# Designing a minibinder against Transmembrane protein 254

The target is Transmembrane protein 254 from Anolis carolinensis.

Target sequence: MAAATRDPSTYFRRPKGYVMLLIAAGMGYYSWAFFAPASIPYDSLGPLGTFTKFLVEKHNAPFKMGYFISWAIHLGEALYALKLCTNKGVTDSITRLLWFVQTFAFGMFSLYHLLTYKPLRKASDGYKQKTK

Starting binder sequence: SPEVEEFIPMKIRFMGYLYNLAQAIKERIRERYAGDPELAEKLAEEVQVLAPIVLLGQAIALFLFIGMAKEEEAEEEEEEEENN

Predicted complex (target, then binder):
């Protein structure tokens, strides 16, 4: 009974909703500026729009390279998530895929649940808890 | 958690690696195009713009990550003590 709630093989958590919204908005805006910069209402976005327009018009190559590098970093973090799954006993294939996809989308903001997860408590730690 | 305590320095080292790589690339550009200094500095400027785009994003993300990870660890420790 208690073991089912602590079984690490299918452990999965999503980020808080507001975190998901903020990351999606930020990456979505960068994607918008990467793929369709002419359609951005720069004048309605204040200093953010001015800065974005400057990069798109005067420094387009590094702006686009930064977009690619950001996704490459997310890929590295998603691969690291798979390593963490293995190390922490998250062995279910679908669960591992969910961690990979979520971490690719949200990067470190997906990883913090997995990094803080303590699965070893279920098996032996309950019996070998600290002496008081 | 030990994984969080290992992850944070690893990201900091990665950010330092990226900074050093950007400086090395700028120097390589100046050497490669030494015969055309105007072009060399134009290309080095592009790397100089790229580096802060990437590094600032990583620094902000890591700062927010640290706060969220510490909060999550505190919640898990309280749950463990309640179950003991």

All structures and binding effects described here are predicted by computation, not measured.

## F7G and F65M

Binder F7, in helix 1, lies against target Y80, M108, L111 and L115, while binder F65, in helix 2, meets target M108, Y112 and L115. Replacing both is predicted to weaken binding greatly, so the starting sequence remains the working design.

The mutant cannot be placed reliably on the target. Losing both rings probably strips a shared hydrophobic patch of its cover, though the two effects cannot be separated.

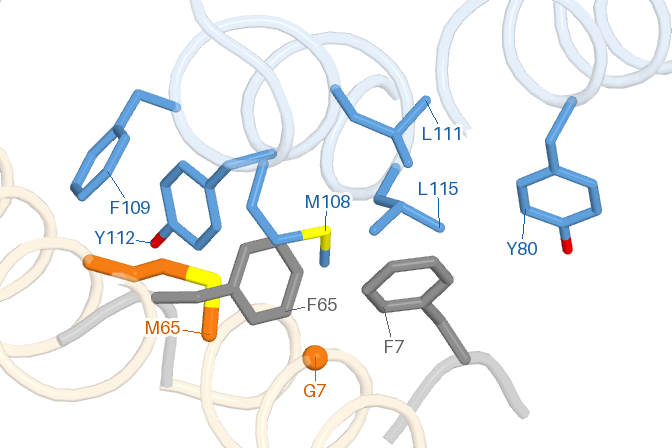
F7G and F65M, with old side chains in gray, new ones in orange, and target Y80, M108, Y112 and L115 among the residues in blue. These views use one predicted model apiece and draw its polar contacts as dashes; the description keeps to bonds found in a majority of the models.

## F65L

Here only binder F65, the ring against target M108, Y112 and L115, changes. The mutant ranks far worse and is dropped.

Leucine still reaches target M108 and Y112 but not L115, and binder S1 and E3 lose contacts too. Hydrophobicity alone seems insufficient here; the reach of an aromatic ring may matter.

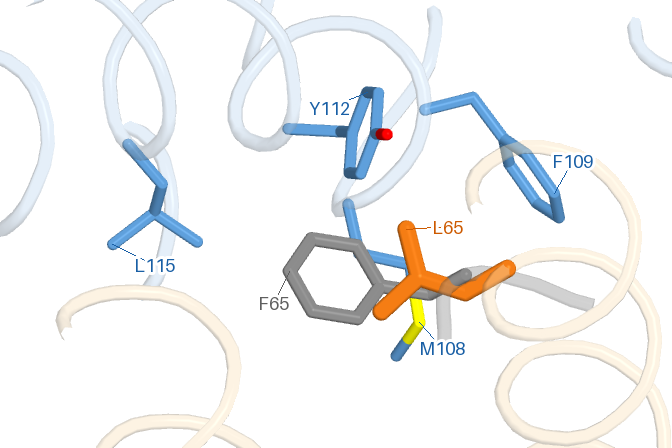
F65L beside target M108, F109, Y112 and L115.

## V4L and E72Q

Binder V4 in helix 1 touches target L115 and T116. Binder E72 in helix 2 forms a salt bridge with target R13, hydrogen-bonds to H113 and touches T116. Predicted affinity is about unchanged, and the pair is not kept.

Leucine retains valine's partners. Glutamine gives up the salt bridge but hydrogen-bonds to target H113 and T116, while binder E75 takes over target R13, which may compensate.

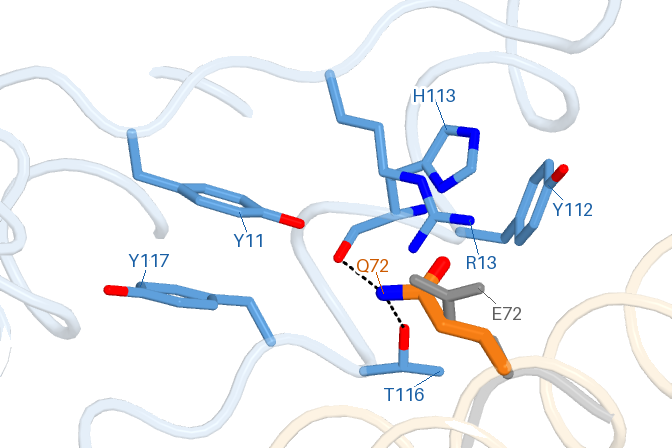
E72Q with target R13, H113 and T116.

## I53Y

Binder I53 in helix 2 only grazes target Y30, L55, P62 and F63. Tyrosine is predicted to impair binding, so isoleucine stays.

The new side chain hydrogen-bonds to target Y30 and rests on G66, but binder E45 and L62 lose their contacts. Accommodating the larger ring may shift the helix.

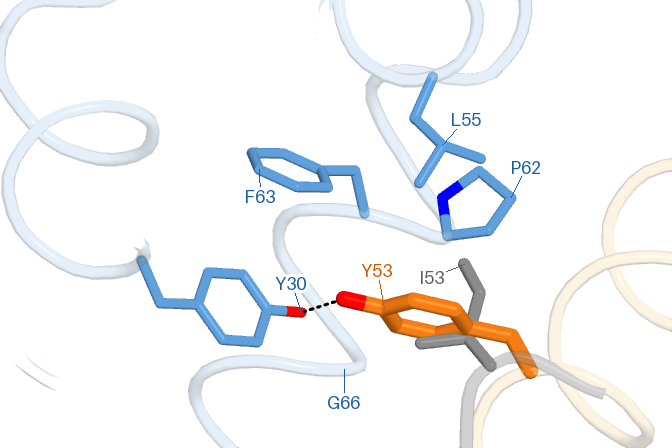
I53Y among target Y30, L55, P62, F63 and G66.

## F14W and L62R

Binder F14 in helix 1 contacts target I73, and binder L62 in helix 2 contacts target M108. These replacements are predicted to destabilize the complex severely and are discarded.

No dependable binding arrangement emerges. A charge beside the hydrophobic patch, a bulkier ring, or both could be responsible.

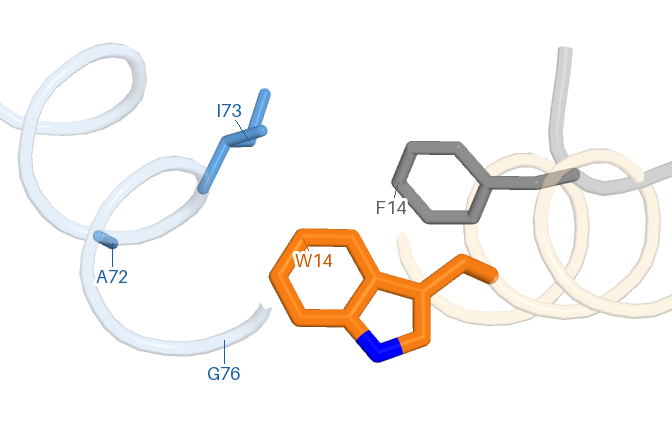
F14W near target A72, I73 and G76.

## E45H, L50T and F65Y

Along binder helix 2, E45 touches target H59, L50 touches target P62, M65 and I69, and F65 covers target M108, Y112 and L115. The mutant ranks far worse and is set aside.

Its placement is too uncertain to read contacts from. Threonine is more polar and less suited to helices than leucine, but no single replacement can be blamed.

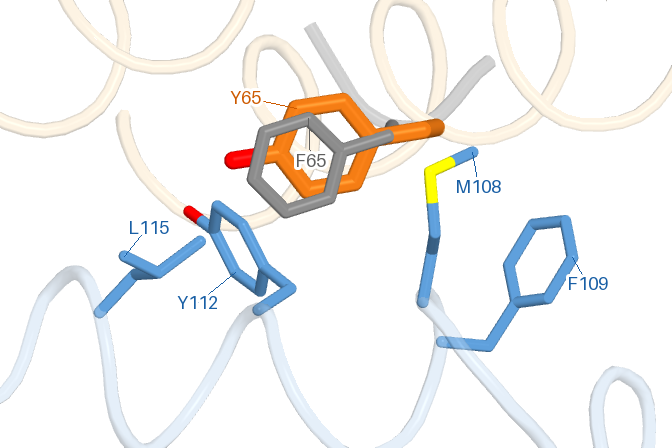
F65Y with target M108, F109, Y112 and L115.

## E79G

Binder E79, late in helix 2, has no lasting contact with the target. Glycine is expected to leave affinity much the same and is not adopted. It makes no steady contact either, which suggests this position contributes little.

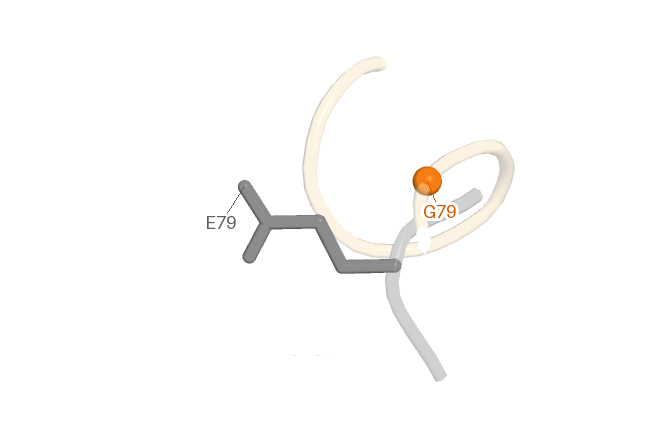
E79G, with no target residue near enough to draw.

## P52A

Binder P52 sits within helix 2 without a steady target partner. Alanine is predicted to strengthen binding, and this mutant becomes the working design.

Alanine also stays clear of the target. Binder A61 gains contact with target M108, while binder E45 and L62 lose theirs. Because proline interrupts helical hydrogen bonding, the benefit plausibly comes from a more regular helix.

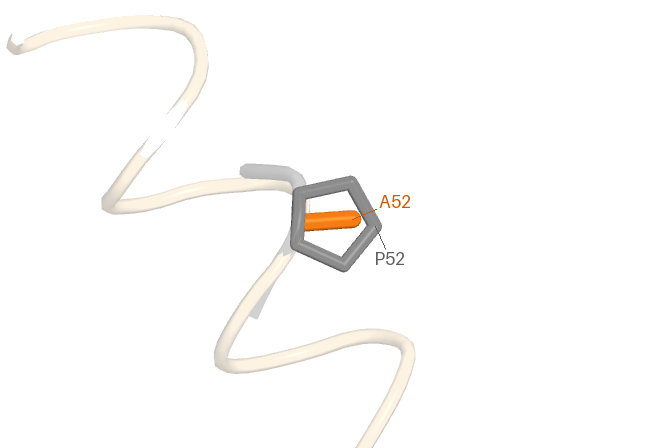
P52A, with no target residue in close range.

## V49I

Binder V49 in helix 2 rests against target H59 and P62. The mutant ranks about the same, so valine remains. Isoleucine meets the same residues, and its extra carbon apparently adds little.

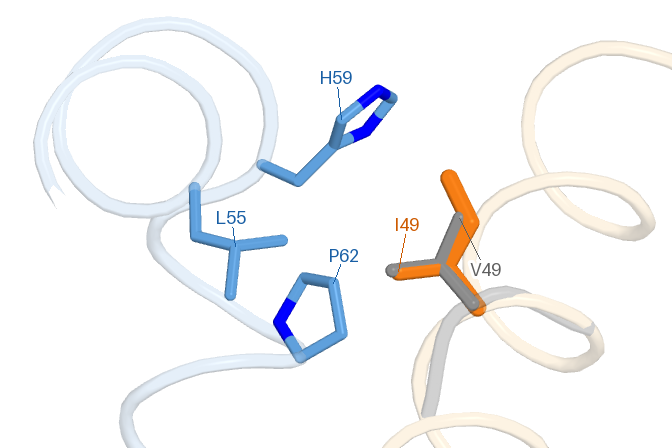
V49I beside target L55, H59 and P62.

## E5P, E45H and F65Y

Binder E5, early in helix 1, has no regular target partner. Binder E45 now only brushes target H59, and F65 still covers target M108, Y112 and L115. Together the replacements are expected to enhance affinity, and all three enter the working design.

Proline remains off the interface and histidine marginal, while tyrosine contacts target M108, F109 and Y112. Binder V4 moves from target L115 to Y112, and binder I53 and L56 engage target P62 and F51, respectively. A small repositioning may explain the gain. E45H and F65Y fared badly earlier, with L50T and without P52A or E5P, so a poor group need not condemn each member.

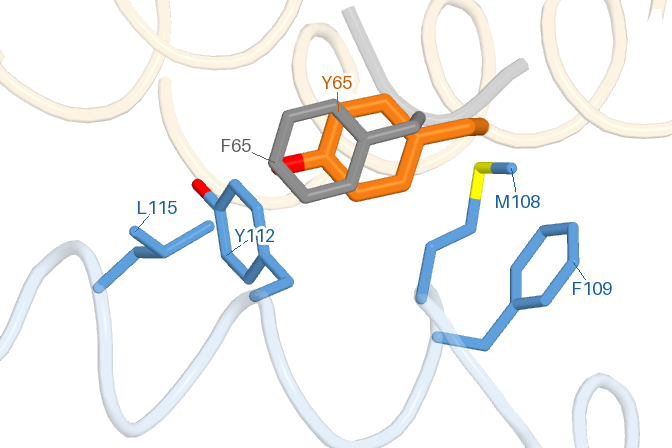
F65Y against target M108, F109, Y112 and L115.

## P9G and E27G

Neither binder P9 nor E27, both in helix 1, touches the target consistently. The pair is predicted to stabilize the complex and joins the working design.

The glycines make no steady contacts themselves, but binder L62 regains target M108 and binder E76 hydrogen-bonds to target Y112, while some other contacts lapse. Removing a proline may let the helix settle differently, although glycine is itself a poor helix former and neither replacement is tested alone.

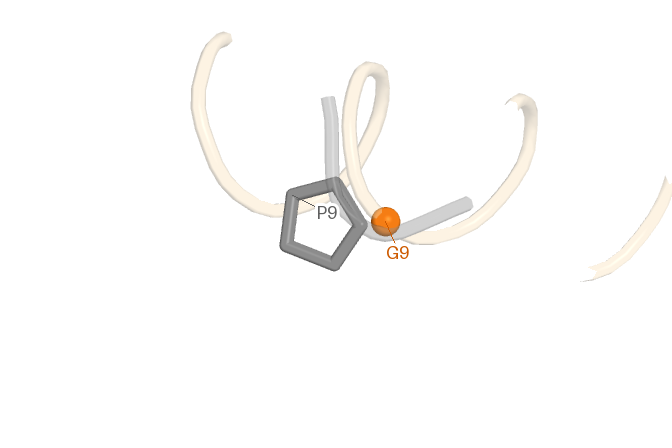
P9G, with no target residue close enough to show.

## Q58N, A69H and E73Y

In binder helix 2, Q58 contacts target I73, A69 lies against target Y112, and E73 skims that same ring. The mutant is expected to reduce affinity sharply and is rejected.

Asparagine scarcely reaches target I73, histidine hydrogen-bonds to target Y112, and tyrosine finds no stable partner. Binder E76 loses target Y112, and binder E3 loses its salt bridge. Shortening position 58 or crowding position 69 may outweigh the new bond.

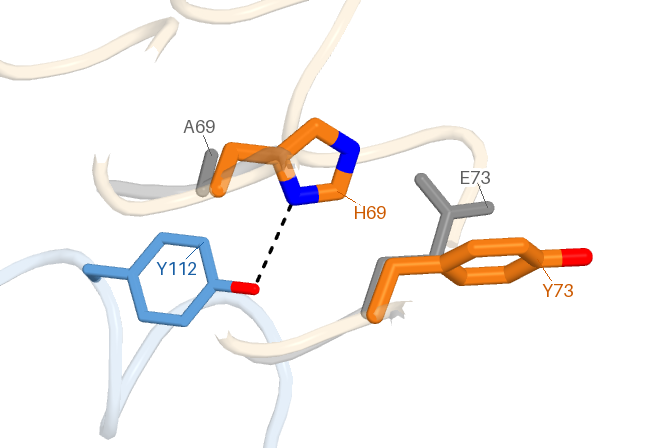
A69H and E73Y near target Y112.

## H45E, A61K and Y65F

Two binder positions revert: H45, which brushes target H59, and Y65, which contacts target M108 and F109. Binder A61, also in helix 2, touches target F109. Predicted binding hardly changes, and the working design stands.

Glutamate remains marginal, lysine keeps target F109 and hydrogen-bonds to H74, and phenylalanine covers target M108, F109 and Y112. Binder E76 loses target Y112. Either ring seems acceptable at position 65, though opposing effects could cancel.

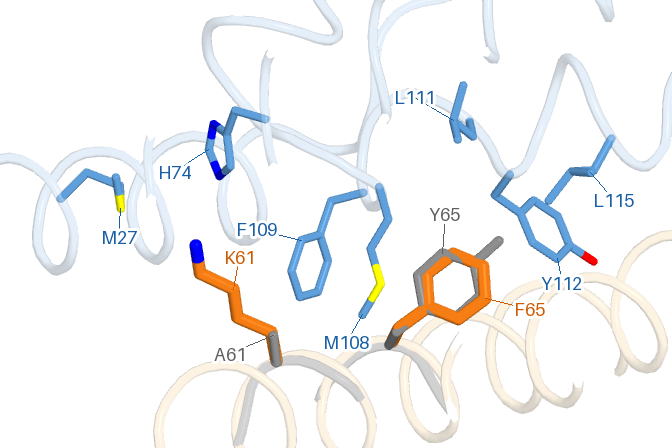
Y65F and A61K with target H74, M108, F109 and Y112.

## E3F and E71R

Binder E3 in helix 1 forms a salt bridge with target K88 and touches L115. Binder E71 in helix 2 pairs with target K16 and hydrogen-bonds to Y18. The mutant is predicted to impair binding severely and is not retained.

Phenylalanine has no steady partner, and arginine merely rests on target Y18. Both salt bridges vanish, and a positive charge near target K16 may add repulsion.

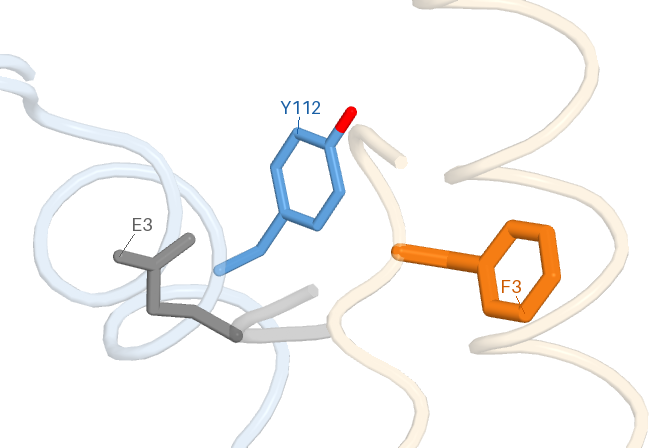
E3F near target Y112, with the old binder overlaid on the new pose.

## F7Y and E46A

Binder F7 sits among target Y80, M108, L111 and L115. Binder E46 in helix 2 hydrogen-bonds to target H59 and touches P62. The mutant ranks about level with the working design, which is kept.

Tyrosine preserves the ring's contacts, whereas alanine loses the hydrogen bond and hardly reaches target P62. Aromatic packing may matter more than this polar contact.

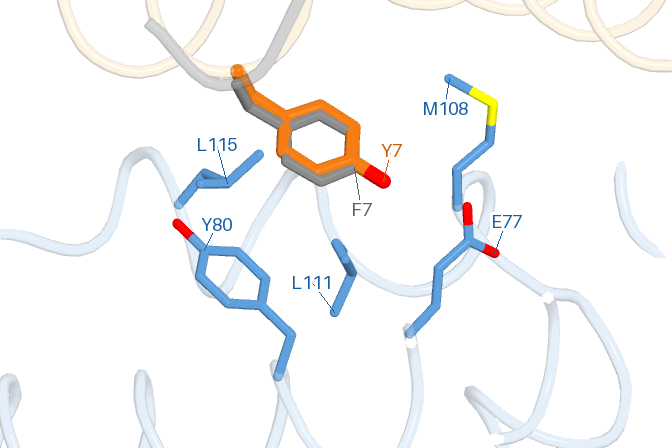
F7Y among target E77, Y80, M108, L111 and L115.

## M10P

Binder M10 in helix 1 leans on target Y80. Proline is predicted to weaken binding, so methionine stays.

The contact disappears, as do the binder E3 salt bridge and E76 hydrogen bond. Lost packing and a distorted helix probably both contribute.

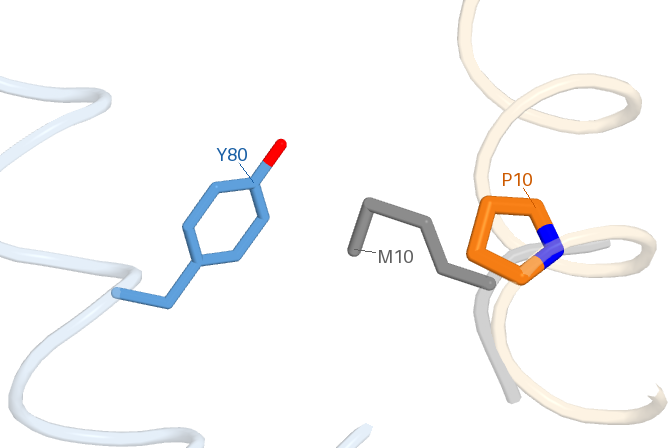
M10P beside target Y80.

## E3A and L50G

Binder E3 pairs with target K88 and touches L115, while binder L50 covers target P62, M65 and I69. Expected affinity is roughly unchanged, and neither replacement is carried forward.

Alanine keeps only target L115, and glycine just grazes target P62. The contacts do not explain why these losses cost so little. The result does suggest that losing the K88 salt bridge was not the main problem with E3F and E71R.

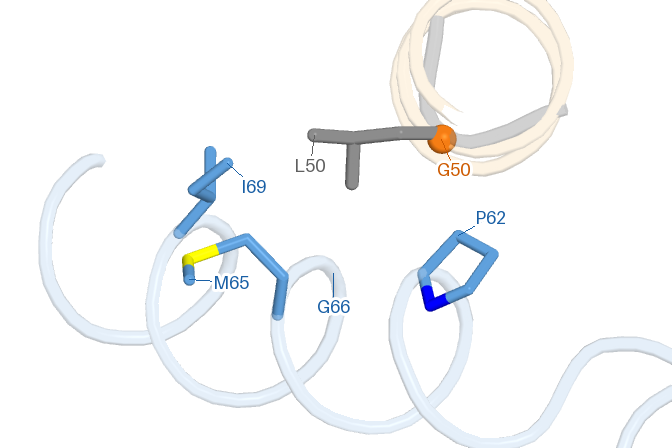
L50G with target P62, M65, G66 and I69.

## The final design: E5P, P9G, E27G, E45H, P52A and F65Y

The best design overall carries these six replacements. It ranks far better than the start, and its interface is predicted with confidence.

Final binder sequence: SPEVPEFIGMKIRFMGYLYNLAQAIKGRIRERYAGDPELAEKLAHEVQVLAAIVLLGQAIALFLYIGMAKEEEAEEEEEEEENN

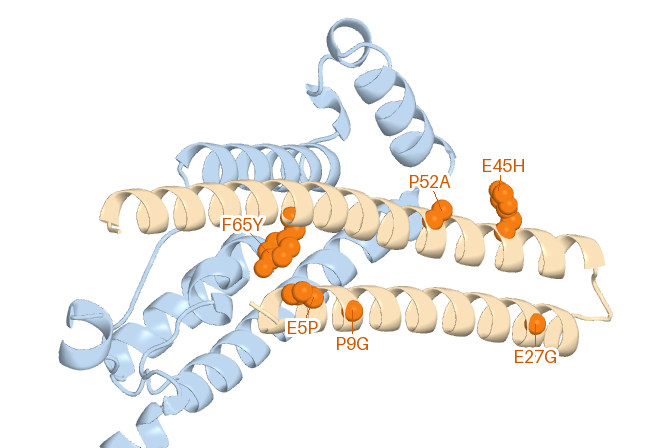
The final complex, with the target pale blue, the binder pale orange and side chains that differ from the start as orange spheres.

## What this target wants from a binder

The predictions favor aromatic rings, phenylalanine or tyrosine, at binder positions 7 and 65, covering the patch formed by target Y80, M108, F109, L111 and L115. Nonpolar binder M10, L62 and L64 surround them, and F14, V49, I53, V54 and L56 extend the interface, though several of these are never varied. Salt bridges join binder K11 to target E77 and binder E71 and E75 to target K16. An acidic residue at binder position 71 looks worth keeping, while E3, E46 and L50 appear more dispensable.

The predictions also favor removing prolines from within the helices, most clearly at binder position 52, although one is tolerated near the start of helix 1. They disfavor leucine at 65, tyrosine at 53 and proline at 10. On the weaker evidence of combined replacements, they also argue against glycine at 7, arginine at 62 or 71, and Q58N with A69H and E73Y.